# Side-chain substitutions in an antibody Fv modelled against an actinomycete transcriptional regulator

The target, a transcriptional regulator from Actinomycetes or one domain of it, has the sequence: MTKRRYTCGLDAAIAVMGGKWKGLILFSLGDGPLRFGELGRTVSGISERILILQLREMEASGLVHREVHPQVPPKVEYSLTAFGRSLNDALAPLGEWGEEHLERIEAIP

The starting Fv has the sequence: VH: QVQLVQSGAEVKKPGASVKVSCKAFGYTFEQYRIHWVRQAPGQGLEWVGWIIINSAKTKYAQKFQGRVTMTRDTSISTAYMELSRLRSDDTAVYYCARGANATSSPGLAVWGQGTMVTVSS VL: DIQMTQSPSSVSASVGDRVTIACRASQDIRDFLNWYQQRPGKAPQLLIYAADKLQSGVPSRFSGSGSGTDFTLTINSLQPEDFATYYCQQYGSQARTFGGGTKLEIK

Co-folded model of the target and the binder:
Amino acid sequence: MTKRRYTCGLDAAIAVMGGKWKGLILFSLGDGPLRFGELGRTVSGISERILILQLREMEASGLVHREVHPQVPPKVEYSLTAFGRSLNDALAPLGEWGEEHLERIEAIP
Amino acid sequence: QVQLVQSGAEVKKPGASVKVSCKAFGYTFEQYRIHWVRQAPGQGLEWVGWIIINSAKTKYAQKFQGRVTMTRDTSISTAYMELSRLRSDDTAVYYCARGANATSSPGLAVWGQGTMVTVSS
Amino acid sequence: DIQMTQSPSSVSASVGDRVTIACRASQDIRDFLNWYQQRPGKAPQLLIYAADKLQSGVPSRFSGSGSGTDFTLTINSLQPEDFATYYCQQYGSQARTFGGGTKLEIK
């Protein structure tokens, strides 16, 4: 593994949450825990394979908590960590900006 | 401008069903959950369930399992809660409320005005 | 479903007092707890999310604490508008539950 240096806080934040899916997964978990299949249905367009990879990366980065509940059959749920929630809180104004400008953004070629 | 507007009061007899509507304004309806919460006169809040609008996936409180059905019509931005086999102790104000996916707040930040459902013979 | 036990069921206090309200979960819910205020005849309003995070627009005299199973809402220096009913609500599982409520009355 190579240690990465960042030019500013925004660069670091984009590196942690960057890509098509991580921000959407964080937002989907904002209202509490979801199982894998429920996440896949909530995050529109994500494939099962990609969702597995994203969740593994996000768990390794400390953004997402994976919980196995002791029951039969076992229930696996994903939820935000405190670190994940702090990033999701920081992303909320960006999501609001997107909603405010949705029509204009949809018109971009 | 985010707003939830519910259907009007209902009076029902025991054994009947009721269907309450909740129309959403000012946000992208499909991307959020809708929760239903009720409150009997003089009593506390009781969570009934939620629906994830884009998938129609639902979760109900155990006490309502088998009697409640939550649906939605995305073409008119409206969520529904139907409660069957009504009893007198189902008399309550029924609220719809929006979950916090869009705002990062996990709590119920936007509430409808409530719909009084009275079950009496 | 996770059971929420809220205490006391009512409390009498004076303007300027400090009040604490307790909420206990039947199992570990980490910090997945919300607090609501409800004034008579009104829909509930969110005060605290994630056990200790203050909702936008809520006065700083409100604070939350706790994790796991035991949680507390504290109101410092009560104001006349704080006389209401308070509810905790867990979201540690997909099925939510509210506490039974605590009515805060003027002494």

All structures and binding changes described here are computational predictions, not observations. Antibody residues carry the prefix H: (heavy) or L: (light) and are numbered sequentially along each chain; unprefixed residues belong to the target.

The site comprises the loop from Asp31 to Arg35, nearby strand residues including Ser79, and helical surfaces bearing Phe27, Glu38, Arg41, Arg85, Asp89 and Glu99. Each variant is built on, and compared with, the best design so far, called the working design.

## 1. H:Gln31 and L:Arg96

The Fv carrying H:glutamine 31 to arginine and L:arginine 96 to lysine is predicted to outperform the starting design. In CDR-H1, H:Gln31 only grazes Glu99, whereas arginine lies against it and forms a salt bridge. In CDR-L3, lysine preserves the salt bridge and backbone hydrogen bond to Asp31. H:His35 and H:Asn54 lose their hydrogen bonds to the target. The new charge pair plausibly explains the gain, although neither substitution is tested alone. Both enter the working design.

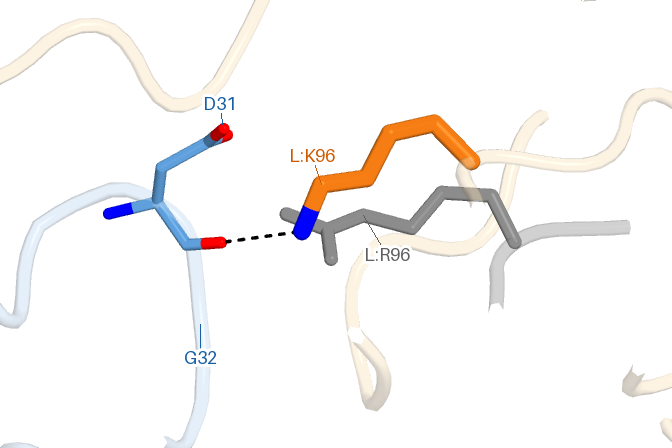
L:arginine 96 to lysine beside Asp31 and Gly32, with the old side chain gray, the new one orange and target residues blue. Dashes in these pictures mark polar contacts in a single prediction; some don't hold up in repeat predictions, and the text doesn't count them.

## 2. H:Asn101 and H:Thr103

If H:asparagine 101 to aspartate and H:threonine 103 to serine are introduced, predicted binding is severely impaired. In the working design's CDR-H3, H:Asn101 brushes Ala92 and Glu96, and H:Thr103 rests on Phe27. The variant cannot be placed reliably, so its contacts are unknown. A carboxylate might repel Glu96, and serine lacks a methyl group that may support packing. Neither is kept.

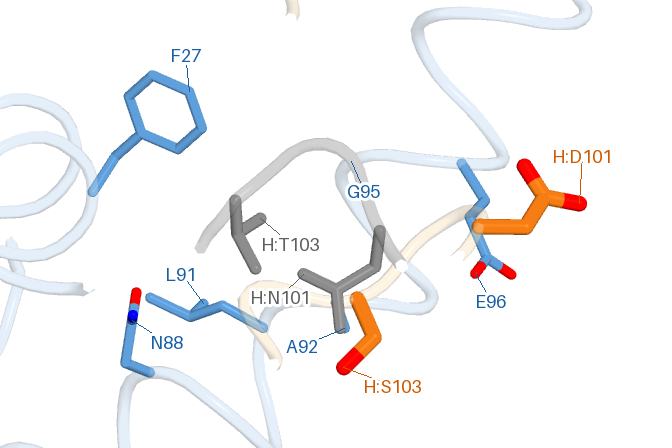
H:asparagine 101 to aspartate and H:threonine 103 to serine, overlaid on the earlier pose near Phe27, Ala92 and Glu96.

## 3. H:Thr103 and L:Phe32

As a result of H:threonine 103 to phenylalanine and L:phenylalanine 32 to tyrosine, much of the predicted affinity is lost. Both enlarge side chains already in contact with the target, H:Thr103 with Phe27 and L:Phe32, in CDR-L1, with Pro33 and Ser79. Crowding is possible at either, but no dependable bound structure emerges. The working design stands.

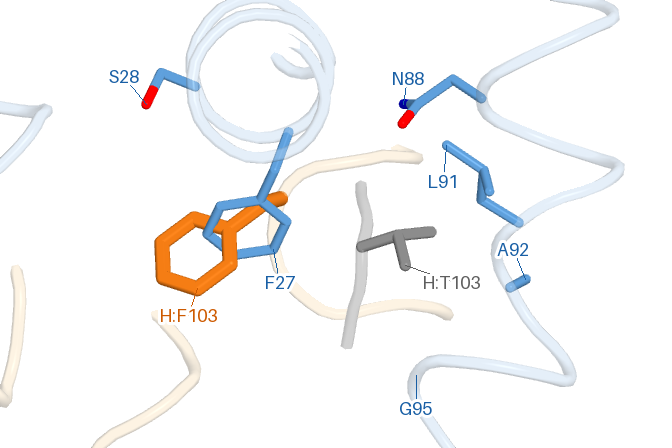
H:threonine 103 to phenylalanine, overlaid on the earlier pose near Phe27, Asn88 and Ala92.

## 4. H:Thr28 and H:Thr103

Changing H:threonine 28 to valine and H:threonine 103 to phenylalanine is expected to make little difference to binding. Valine, in CDR-H1, gives up threonine's hydrogen bond to Glu99, while H:Phe103 maintains contact with Phe27. L:Tyr49 gains packing against Asp89, and H:Arg31 loses its packing against Glu99. Because H:Phe103 is tolerated here, the added hydroxyl of L:Tyr32 becomes the likelier cause of the loss in variant 3. Neither substitution is retained.

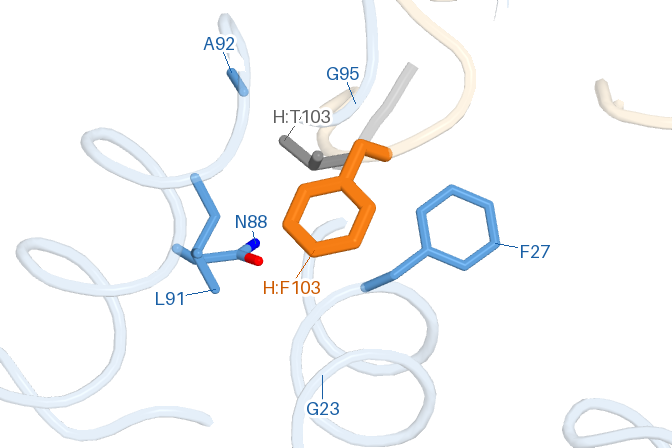
H:threonine 103 to phenylalanine among Phe27, Leu91, Ala92 and Gly95.

## 5. H:Arg33

With H:arginine 33 to threonine, the modelled interaction loses much of its strength. This CDR-H1 arginine lies against Asp31 and forms a salt bridge with it. The variant's placement is uncertain, but a short, neutral threonine presumably supplies neither the reach nor the charge that this aspartate favors. Arginine stays.

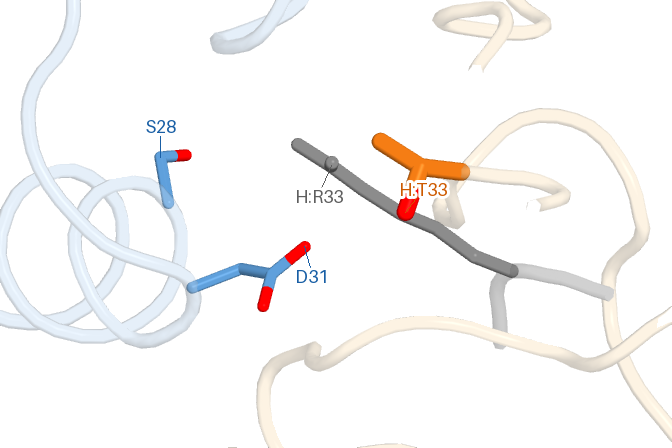
H:arginine 33 to threonine beside Ser28 and Asp31.

## 6. H:Lys57

Changing H:lysine 57 to leucine seems to enhance computed affinity greatly. The CDR-H2 lysine holds a positive charge close to Arg41; leucine is neutral and settles against Glu38. Nearby, H:Ser55 regains contact with Arg41, and hydrogen bonds return from H:Asn54 to the Thr42 backbone and from H:His35 to Asp31.

Relief of repulsion probably lets the loop seat better. The gain comes despite the loss of the L:Lys96 salt bridge and of some packing by H:Arg31 and L:Phe32. Leucine joins the working design.

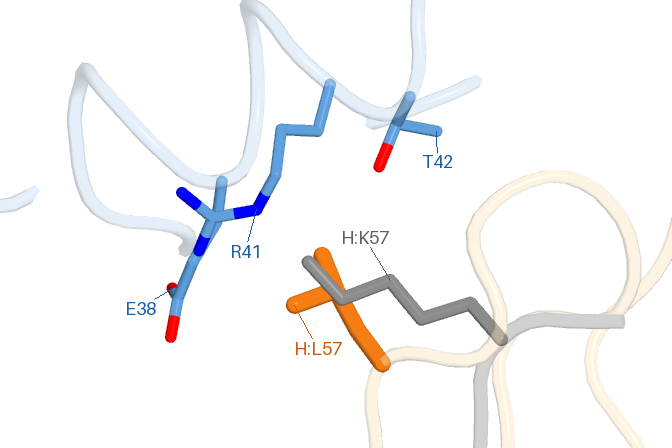
H:lysine 57 to leucine beside Glu38, Arg41 and Thr42.

## 7. H:His35

The Fv carrying H:histidine 35 to threonine roughly matches the working design in predicted binding. The CDR-H1 histidine hydrogen-bonds to Asp31, whereas threonine makes no persistent target contact. That bond appears dispensable, perhaps because H:Arg33 already engages the same aspartate. With nothing gained, histidine remains.

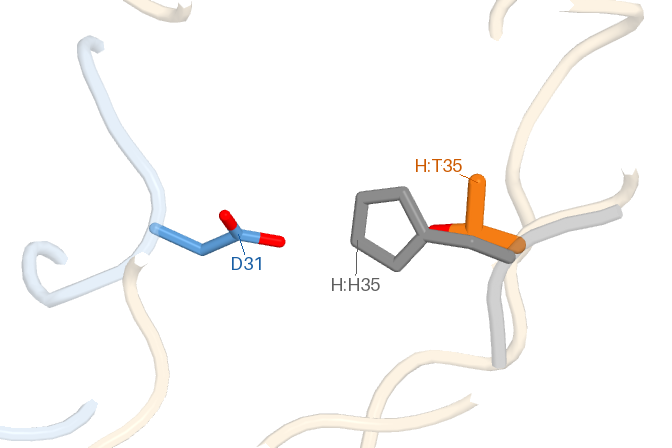
H:histidine 35 to threonine near Asp31.

## 8. H:Thr28 and L:Tyr91

If H:threonine 28 to arginine and L:tyrosine 91 to aspartate are introduced, the prediction is a large impairment. H:Arg28 replaces hydrogen bonds to Glu99 with a salt bridge. In CDR-L3, L:Tyr91 skims Gly30 through Pro33 and Arg85, but aspartate keeps only a glancing contact with Pro33. L:Tyr49 also loses its hold on Asp89. A negative charge near Asp31 may be unfavorable, though the two effects cannot be separated. Both are discarded.

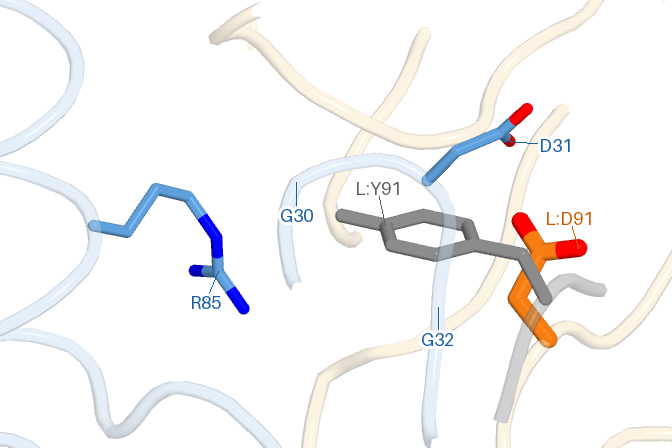
L:tyrosine 91 to aspartate beside Gly30, Asp31, Gly32 and Arg85.

## 9. H:Thr28 and L:Tyr49

As a result of H:threonine 28 to asparagine and L:tyrosine 49 to histidine, predicted affinity falls. Asparagine still hydrogen-bonds to Glu99 and also packs against it. The framework residue L:Tyr49 offers Asp89 both packing and a hydrogen bond, whereas the shorter histidine scarcely reaches it. The light-chain change is thus the likelier cause, though it is not isolated. Neither is adopted.

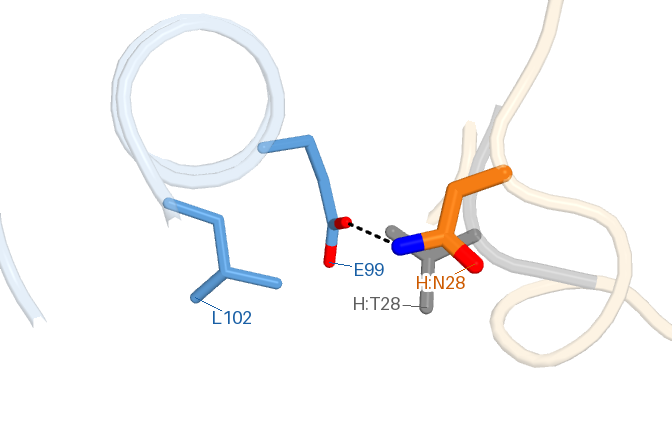
H:threonine 28 to asparagine beside Glu99 and Leu102.

## 10. L:Tyr91

Changing L:tyrosine 91 to lysine is expected to make binding weaker. Lysine replaces the ring's light contacts with packing and a salt bridge at Asp31, while L:Tyr49 loses its packing against Asp89. The new ion pair may not repay the cost of stripping water from a charge and removing an aromatic ring. The working design is unchanged.

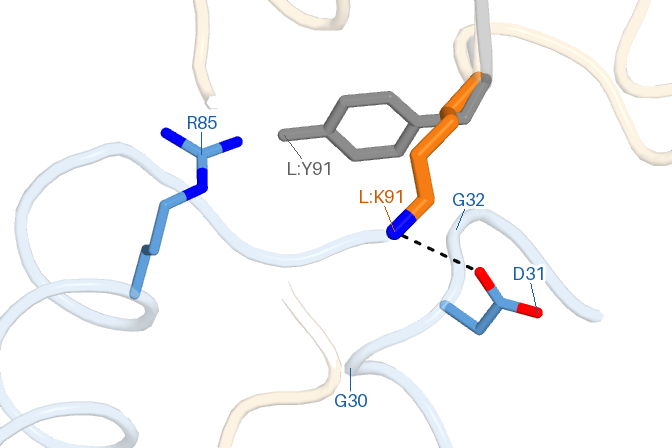
L:tyrosine 91 to lysine beside Gly30, Asp31, Gly32 and Arg85.

## 11. L:Ser93

With L:serine 93 to histidine, the modelled interaction loses strength. Both CDR-L3 side chains brush Pro33, and histidine also grazes His69. The larger changes lie elsewhere: L:Gln94 trades its hydrogen bond to the Pro33 backbone for one to Glu77, L:Tyr49 disengages from Asp89, and H:Lys59 approaches the like-charged Arg35. The bulkier residue may therefore shift how the Fv sits. Serine is kept.

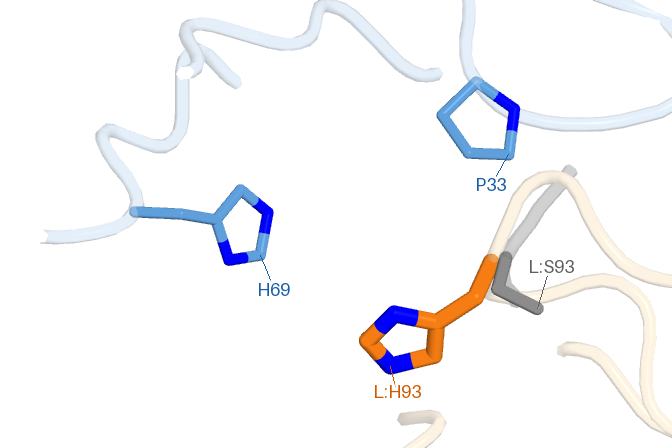
L:serine 93 to histidine near Pro33 and His69.

## 12. H:Tyr32 and L:Tyr91

Together, H:tyrosine 32 to asparagine and L:tyrosine 91 to phenylalanine seem to enhance computed affinity. The CDR-H1 residue exchanges a marginal contact with Glu99 for one with Phe27. L:Phe91 keeps the ring without its hydroxyl and skims the same residues as tyrosine. These contacts do not explain the gain, and neither substitution can be credited alone. Both are carried forward.

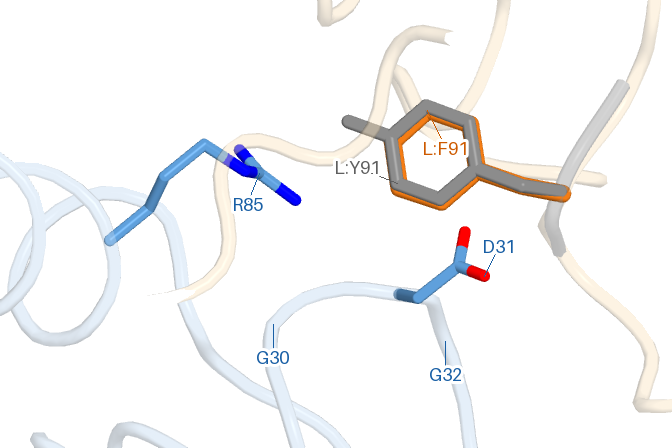
L:tyrosine 91 to phenylalanine beside Gly30, Asp31, Gly32 and Arg85.

## 13. H:Arg33 and H:Thr103

The Fv carrying H:arginine 33 to asparagine and H:threonine 103 to phenylalanine is predicted to underperform the working design. Asparagine offers Asp31 a hydrogen bond in place of packing and a salt bridge. H:Phe103 lies against Ala92 and Gly95, without threonine's Phe27 packing or backbone hydrogen bond to Asn88. New contacts from H:Trp50 to Asp31 and Leu34 evidently do not compensate. A cost for removing the charge would agree with variant 5, although both changes may contribute. Neither is kept.

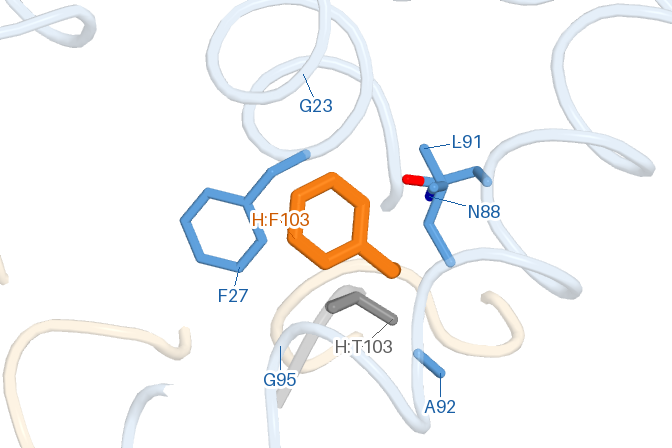
H:threonine 103 to phenylalanine among Phe27, Asn88, Ala92 and Gly95.

## 14. H:Leu57

If H:leucine 57 to tryptophan is introduced, predicted binding is impaired. Tryptophan retains the Glu38 contact and adds one with Arg41, and further contacts appear elsewhere, so the contacts alone do not account for the loss. The large, rigid indole may fit less comfortably than leucine, which remains.

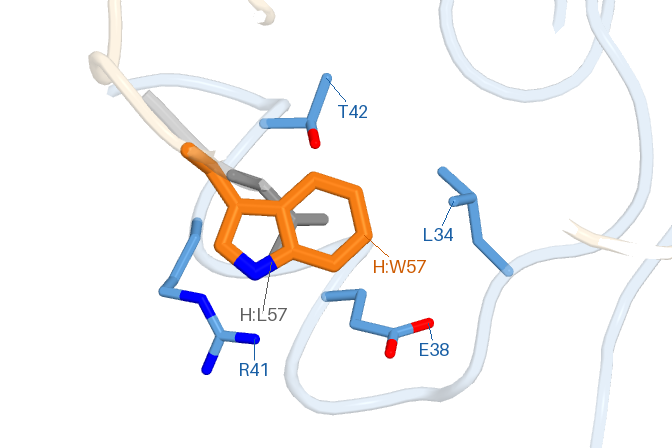
H:leucine 57 to tryptophan among Leu34, Glu38, Arg41 and Thr42.

## 15. H:Arg31 and L:Gln94

As a result of H:arginine 31 to leucine and L:glutamine 94 to threonine, modelled affinity is reduced. Leucine cannot form the salt bridge to Glu99. In CDR-L3, glutamine hydrogen-bonds to Glu38 and the Pro33 backbone, which the shorter threonine only brushes. Either loss of polar pairing could be responsible, and both substitutions are set aside.

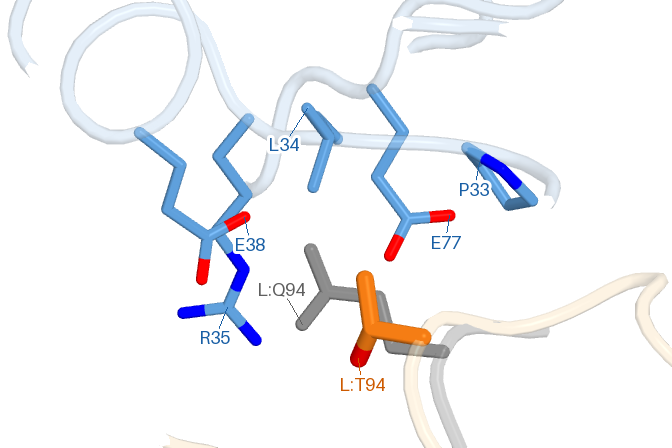
L:glutamine 94 to threonine near Pro33, Leu34, Glu38 and Glu77.

## 16. L:Asp31 and L:Ala50

Changing L:aspartate 31 to glutamate and L:alanine 50 to glutamate is expected to make binding far weaker. In CDR-L1, L:Glu31 still grazes Ala82 but no longer Arg85. In CDR-L2, L:Glu50 keeps alanine's packing against Arg85 and adds a salt bridge, yet also brings its charge close to Asp89. The L:Tyr49 hydrogen bond to Asp89 and the L:Phe32 packing against Gly32 disappear. Repulsion plausibly outweighs the new pair, though L:Glu50 is not tested alone. Neither is adopted.

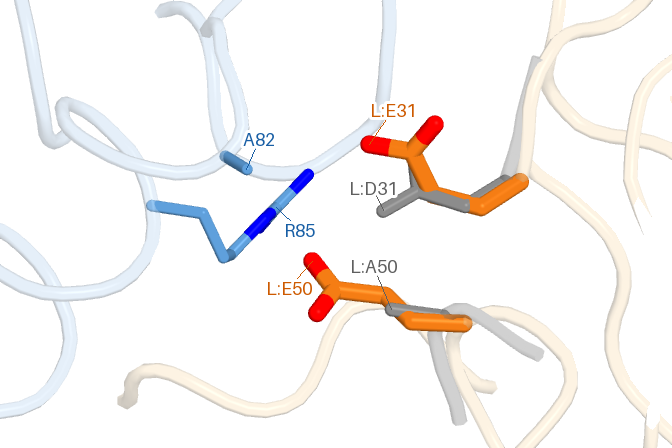
L:aspartate 31 to glutamate and L:alanine 50 to glutamate beside Ala82 and Arg85.

## The resulting design and the preferences of the site

The best design overall is variant 12, with the sequence: VH: QVQLVQSGAEVKKPGASVKVSCKAFGYTFERNRIHWVRQAPGQGLEWVGWIIINSALTKYAQKFQGRVTMTRDTSISTAYMELSRLRSDDTAVYYCARGANATSSPGLAVWGQGTMVTVSS VL: DIQMTQSPSSVSASVGDRVTIACRASQDIRDFLNWYQQRPGKAPQLLIYAADKLQSGVPSRFSGSGSGTDFTLTINSLQPEDFATYYCQQFGSQAKTFGGGTKLEIK

It differs from the start by H:Arg31, H:Asn32, H:Leu57, L:Phe91 and L:Lys96. Its predicted binding is far stronger, and its interface is modelled with confidence.

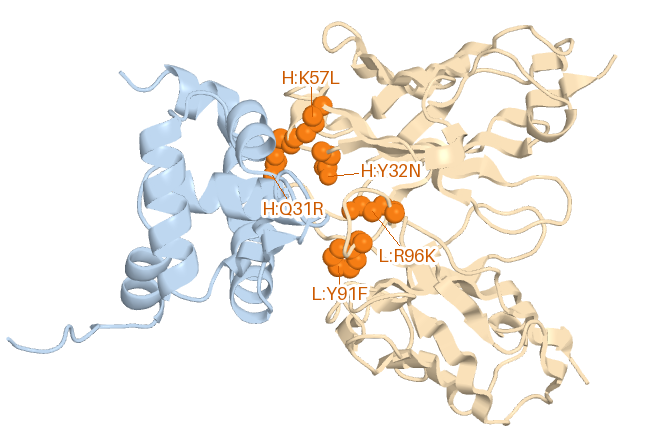
The final complex, with the target pale blue, the Fv pale orange and side chains that differ from the start as orange spheres.

On the heavy chain, the predictions most clearly favor a long, positive side chain facing Asp31, as in H:Arg33, and a neutral, medium-sized one beside Glu38 and Arg41, as in H:Leu57. H:Arg31 and H:Thr28 supply a charge and a hydrogen bond to Glu99, while the small H:Thr103 and H:Ser104 cover Phe27. The H:His35 hydrogen bond appears optional.

On the light chain, where most evidence comes from paired substitutions, they favor nonpolar rings at L:Phe32 and L:Phe91, hydrogen bonding from L:Tyr49 to Asp89 and from L:Gln94 to Pro33 and Glu38, and small residues at L:Ala50 and L:Ser93.

They disfavor a positive charge beside Arg41, a charged replacement for the L:Phe91 ring, extra bulk at H:Leu57 or L:Ser93 and, less certainly, a carboxylate beside Asp89 or a hydroxyl on L:Phe32. Acidic and basic residues lie close together on this surface, so an added salt bridge is best judged by its neighbors and by the contacts it displaces.